# Substitutions in a minibinder against a VbhA domain-containing antitoxin

The target is the antitoxin VbhA domain-containing protein from Cyanophyceae.

Target sequence: MKVEHPNELPITEAEAKELEHLKKTIERAIEDGVITRAEFETIKGSIFRQGIISASQLNREISLYRQLVADKLGTGEIFAEPPQ

Starting binder sequence: LARRRRRRKHPEPWGLSWLRITADNGNIVDLLVYVEIEGDYEEYVFLLEQFDARTGITTVRTFDELEDIEREIRKLPPDVRRVLLREIDYVLQ

All structures and effects on binding described here are computational predictions, not measurements.

## Step 1. Trp18 to Tyr and Ile37 to Val

In short, Trp18 to Tyr with Ile37 to Val is predicted to bind better. Tyr18 keeps the tryptophan's contacts with target Pro6, Leu9, Ser56 and Asn59, adding Ala55 and a backbone hydrogen bond to His5. Binder residue 37 only grazes target Lys44 in either form. The binder also shifts, and its Glu36 leaves target Phe48. Neither substitution can be credited alone, and both enter the parent sequence.

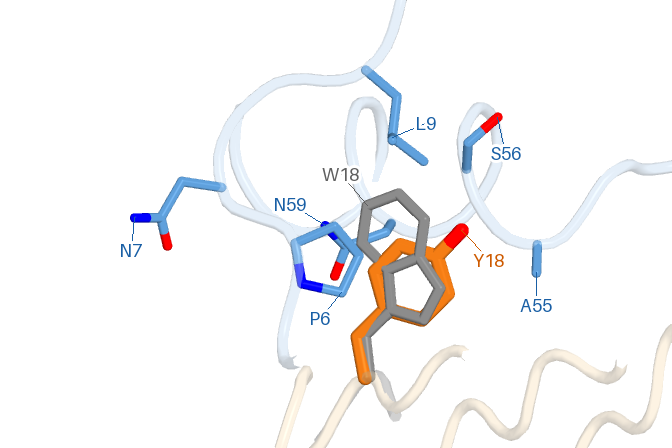
Trp18 to Tyr, with the old side chain in gray, the new one in orange and target Pro6, Leu9, Ala55, Ser56 and Asn59 in blue. Each close-up shows one of several predicted models, with close polar atoms joined by dashes; the text follows the consensus of the predictions, so the two can differ.

## Step 2. Trp14 to Phe

For Trp14 to Phe, predicted affinity falls. The tryptophan, on the binder's second strand, lies against target Lys44, Phe48, Ile62 and Tyr65, whereas phenylalanine only brushes Ile62 and Arg66. The smaller ring apparently cannot cover the same surface in this arrangement, and binder Arg8 also approaches the like-charged target Arg37. The parent sequence is kept.

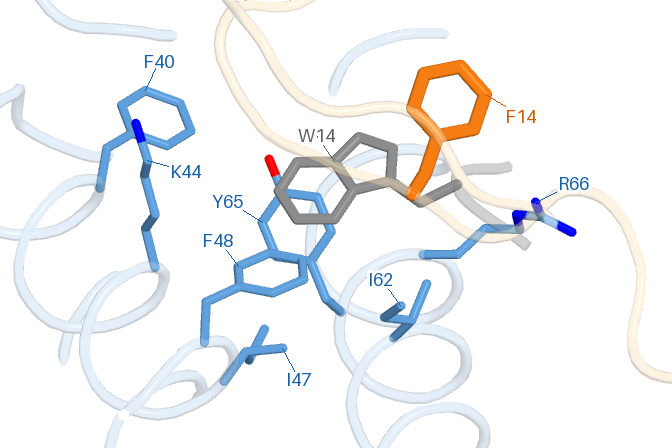
Trp14 to Phe, shown with target Lys44, Phe48, Ile62, Tyr65 and Arg66.

## Step 3. Val45 to Phe

With Val45 to Phe, the binder is expected to bind far more readily. Valine, on the fourth strand, makes no lasting contact, but phenylalanine reaches target Phe48, Ile52 and Leu58. Burial of this hydrophobic patch probably explains the gain. Salt bridges also form from binder Glu12 and Glu36 to target Arg66 and Lys44, respectively. Phe45 is carried forward.

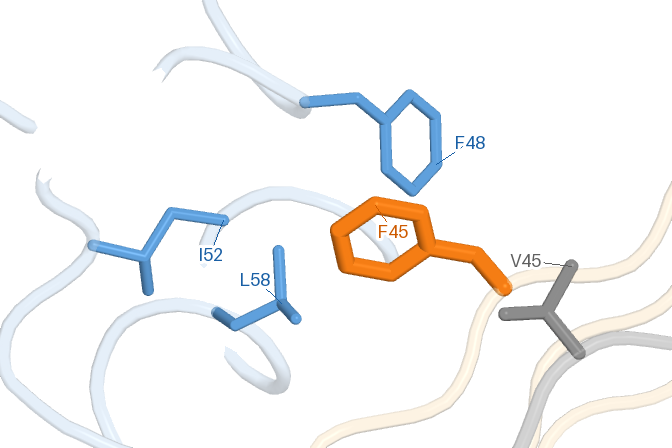
Val45 to Phe, shown with target Phe48, Ile52 and Leu58.

## Step 4. Glu36 to Asn

The Glu36 to Asn substitution leaves predicted affinity about the same. The shorter, neutral side chain gives up the salt bridge to target Lys44, but binder Glu43 forms one instead, which may compensate. Binder Glu12 also loses its pairing with target Arg66. The parent sequence retains Glu36.

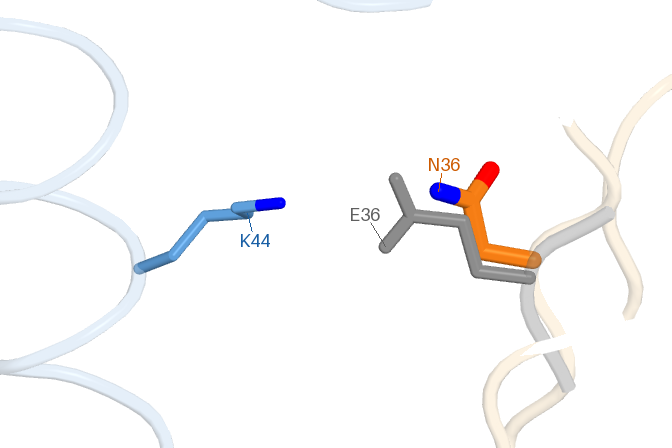
Glu36 to Asn, shown with target Lys44.

## Step 5. Tyr18 to Ile and Val60 to Leu

Tyr18 to Ile with Val60 to Leu weakens modelled binding. Ile18 still touches target Pro6, Ala55 and Asn59, but loses Leu9, Ser56 and the backbone hydrogen bond to His5. Binder residue 60 trades target Ile53 for Ile52 and Ser54. Loss of the broad aromatic ring is a plausible cause, although the two effects cannot be separated. Neither substitution is kept.

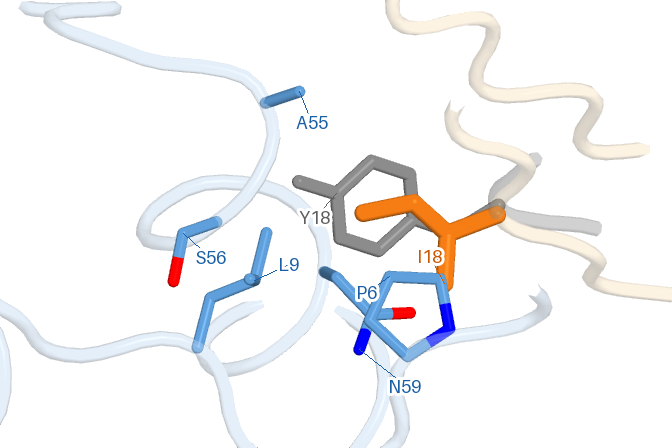
Tyr18 to Ile, shown with target Pro6, Leu9, Ala55, Ser56 and Asn59.

## Step 6. Glu12 to Lys and Glu38 to Asp

The variant with Glu12 to Lys and Glu38 to Asp is computed to be about neutral. Reversing the charge at binder loop position 12 removes a salt bridge to target Arg66, which pairs with binder Glu36 instead, perhaps offsetting the loss. Binder residue 38 has no stable contact before or after. The parent sequence is unchanged.

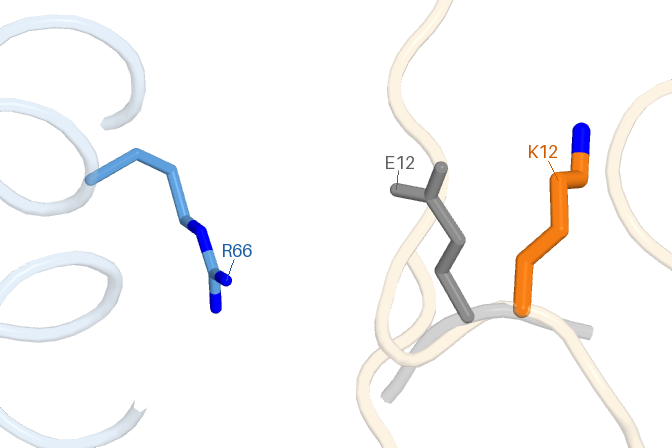
Glu12 to Lys, shown with target Arg66.

## Step 7. Trp14 to Phe

In brief, Trp14 to Phe, now made alongside Phe45, is predicted to improve binding. In this parent sequence the tryptophan contacts only target Arg66, whereas phenylalanine lies along the target helix against Ile62, Tyr65, Arg66 and Ala70. Binder Tyr34 and Glu36 gain hydrogen bonds to target Lys44 and Tyr65, respectively.

The same substitution is unfavorable in step 2, where the parent sequence differs only at position 45. Phe45 probably alters how the binder sits, so that the smaller ring now fits better. Phe14 is carried forward.

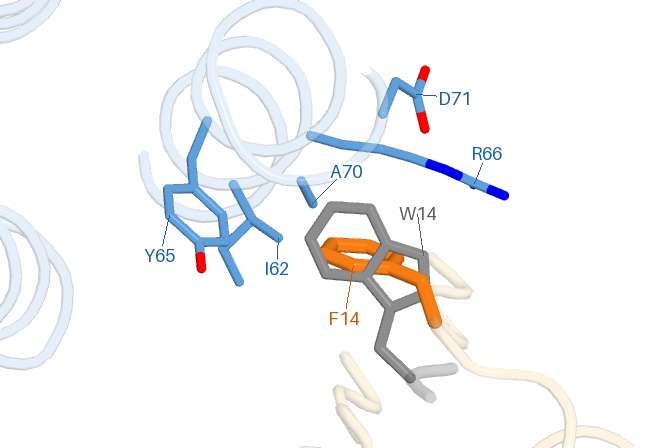
Trp14 to Phe, shown with target Ile62, Tyr65, Arg66, Ala70 and Asp71.

## Step 8. Leu32 to Gln

For Leu32 to Gln, predicted affinity drops sharply. Leucine, on the binder's third strand, rests against target Leu58 and Asn59. The glutamine variant cannot be placed reliably on the target, so its contacts are unknown. A polar amide may be costly to bury where a hydrocarbon side chain fits. The parent sequence keeps Leu32.

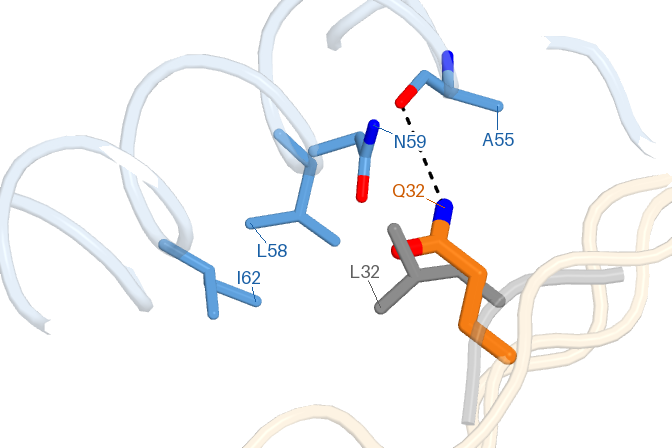
Leu32 to Gln, shown with target Ala55, Leu58, Asn59 and Ile62.

## Step 9. Phe14 to Tyr

With Phe14 to Tyr, the binder is expected to bind less readily. Tyrosine forms hydrogen bonds to target Arg66 and Asp71 and still meets Ala70, but leaves Ile62 and Tyr65. Binder Tyr34 also loses its hydrogen bond to target Lys44. The new polar contacts apparently do not repay the lost hydrophobic packing, and Phe14 stays.

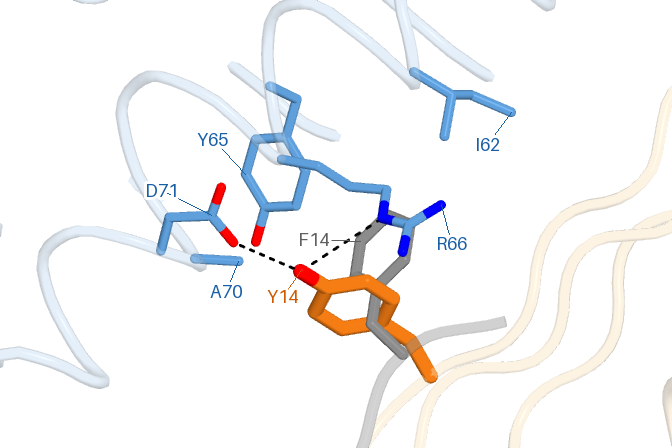
Phe14 to Tyr, shown with target Ile62, Tyr65, Arg66, Ala70 and Asp71.

## Step 10. Glu38 to Trp and Leu47 to Ile

The Glu38 to Trp and Leu47 to Ile substitutions severely compromise predicted affinity. Glu38, which in this parent sequence forms a salt bridge with target Arg37, gives way to a ring lying against target Phe40. Ile47 keeps target Ala55 and Leu58 but loses Ile52, perhaps because it branches closer to the backbone. Binder Phe14 also parts from target Ile62. Either substitution could be responsible, and both are discarded.

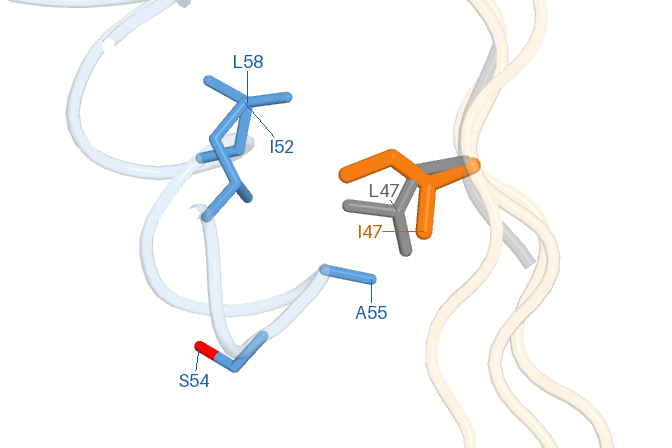
Leu47 to Ile, shown with target Ile52, Ser54, Ala55 and Leu58.

## Step 11. Phe45 to Glu

Phe45 to Glu weakens modelled binding. Glutamate still touches target Phe48 but no longer reaches Ile52 or Leu58. A carboxylate is probably a poor partner for this nonpolar patch, consistent with step 3. The parent sequence retains Phe45.

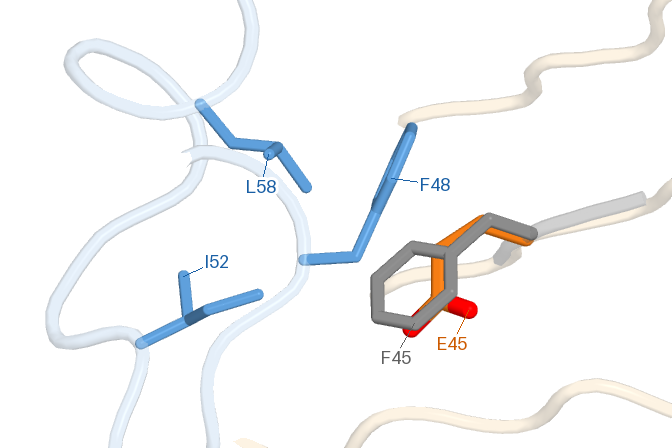
Phe45 to Glu, shown with target Phe48, Ile52 and Leu58.

## Step 12. Arg3 to Lys and Glu43 to Val

For the variant with Arg3 to Lys and Glu43 to Val, the computed effect is negligible. Binder residue 3 has no persistent contact in either form. Val43 loses the glutamate's salt bridge to target Lys44, but binder Glu36 also pairs with that lysine. Together with step 4, this suggests that one acidic partner is enough. Neither substitution is adopted.

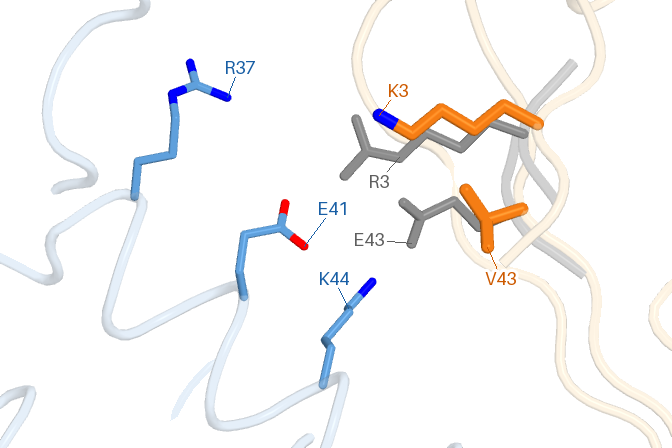
Glu43 to Val and Arg3 to Lys, shown with target Arg37, Glu41 and Lys44.

## Step 13. Thr22 to Arg

In short, Thr22 to Arg is predicted to make little difference. Both residues form a backbone-to-backbone hydrogen bond with target Lys2, which needs no particular side chain. Arginine adds a salt bridge to target Glu4, whose benefit may be cancelled by the cost of ordering a long, flexible side chain. Thr22 remains.

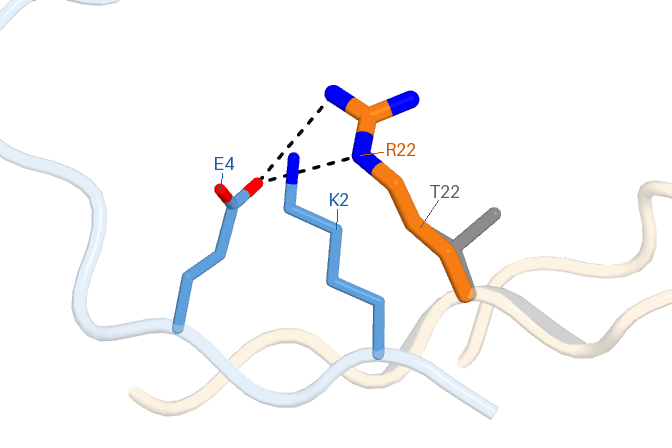
Thr22 to Arg, shown with target Lys2 and Glu4.

## Step 14. Phe45 to His

For Phe45 to His, predicted affinity is much lower. Histidine holds none of the contacts with target Phe48, Ile52 and Leu58, and binder Phe14 loses target Ile62 and Arg66. A smaller, more polar ring appears insufficient despite being aromatic. Even glutamate retains contact with target Phe48, which may explain its milder penalty. Phe45 is kept.

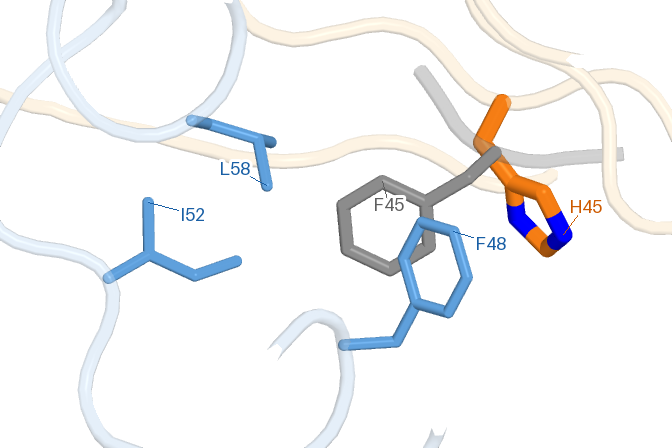
Phe45 to His, shown with target Phe48, Ile52 and Leu58.

## Step 15. Asp24 to Arg

With Asp24 to Arg, the binder is expected to bind much as before. The aspartate, in a binder loop, forms a hydrogen bond to the backbone of target Met1, a residue that arginine only skims. This bond at the end of the target chain seems to contribute little. The parent sequence is unchanged.

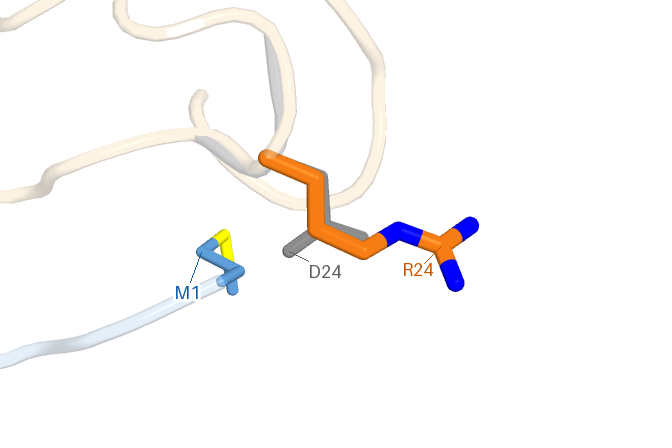
Asp24 to Arg, shown with target Met1.

## Step 16. Tyr18 to Ser and Val80 to Tyr

The Tyr18 to Ser and Val80 to Tyr substitutions greatly reduce predicted affinity. Tyr18 spans target Pro6, Leu9, Ala55, Ser56 and Asn59, whereas serine makes only glancing contact with Glu4, His5, Pro6 and Asn59. Tyr80, on a binder helix, meets target Met1 more fully than valine does. As in step 5, losing the ring at position 18 is the likelier cause, though it is not tested alone. Neither substitution is kept.

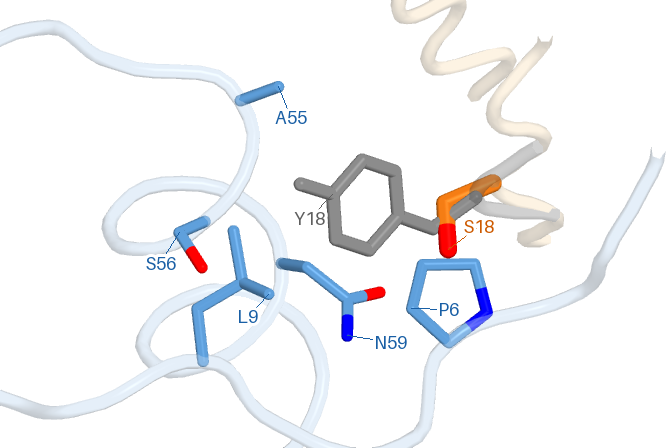
Tyr18 to Ser, shown with target Pro6, Leu9, Ala55, Ser56 and Asn59.

## Final design and target preferences

The best design is that of step 7, which carries Trp14 to Phe, Trp18 to Tyr, Ile37 to Val and Val45 to Phe. It is predicted to bind far better than the starting binder, with a confidently modelled interface.

Final binder sequence: LARRRRRRKHPEPFGLSYLRITADNGNIVDLLVYVEVEGDYEEYFFLLEQFDARTGITTVRTFDELEDIEREIRKLPPDVRRVLLREIDYVLQ

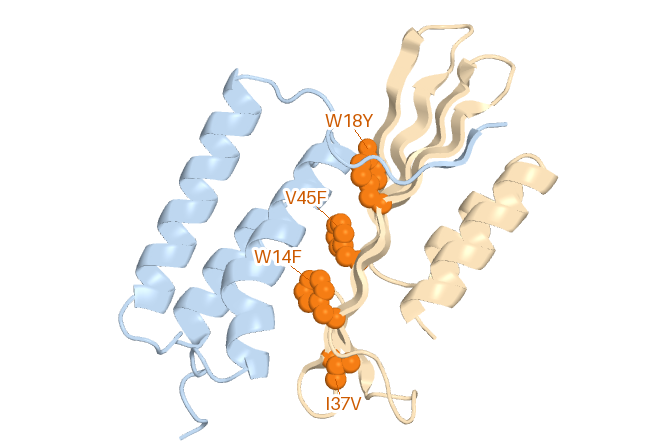
The final complex, with the target in pale blue, the binder in pale orange and side chains that differ from the start as orange spheres.

The predictions favor a binder whose strands cover target Phe48, Ile52, Leu58 and Ile62 with hydrophobic side chains. Binder position 45 does best with a large nonpolar ring and position 32 with leucine, while Tyr34 and Leu47 extend the packing. Once Phe45 is present, phenylalanine at position 14 suits target Ile62, Tyr65, Arg66 and Ala70 better than tryptophan or tyrosine does. Tyrosine is favored at position 18, spanning target Pro6, Leu9 and the helix around Asn59, although that evidence comes only from paired substitutions.

Around this core, binder residues 20 and 22 pair through their backbones with target Glu4 and Lys2, and binder glutamates meet target Lys44 and Arg37. Charge changes at binder positions 12, 22, 24, 36 and 43 have little predicted effect in the variants tried. The predictions disfavor polar replacements at positions 32 and 45, an added hydroxyl at 14 and, less certainly, loss of the ring at 18 or changing Glu38 and Leu47 together.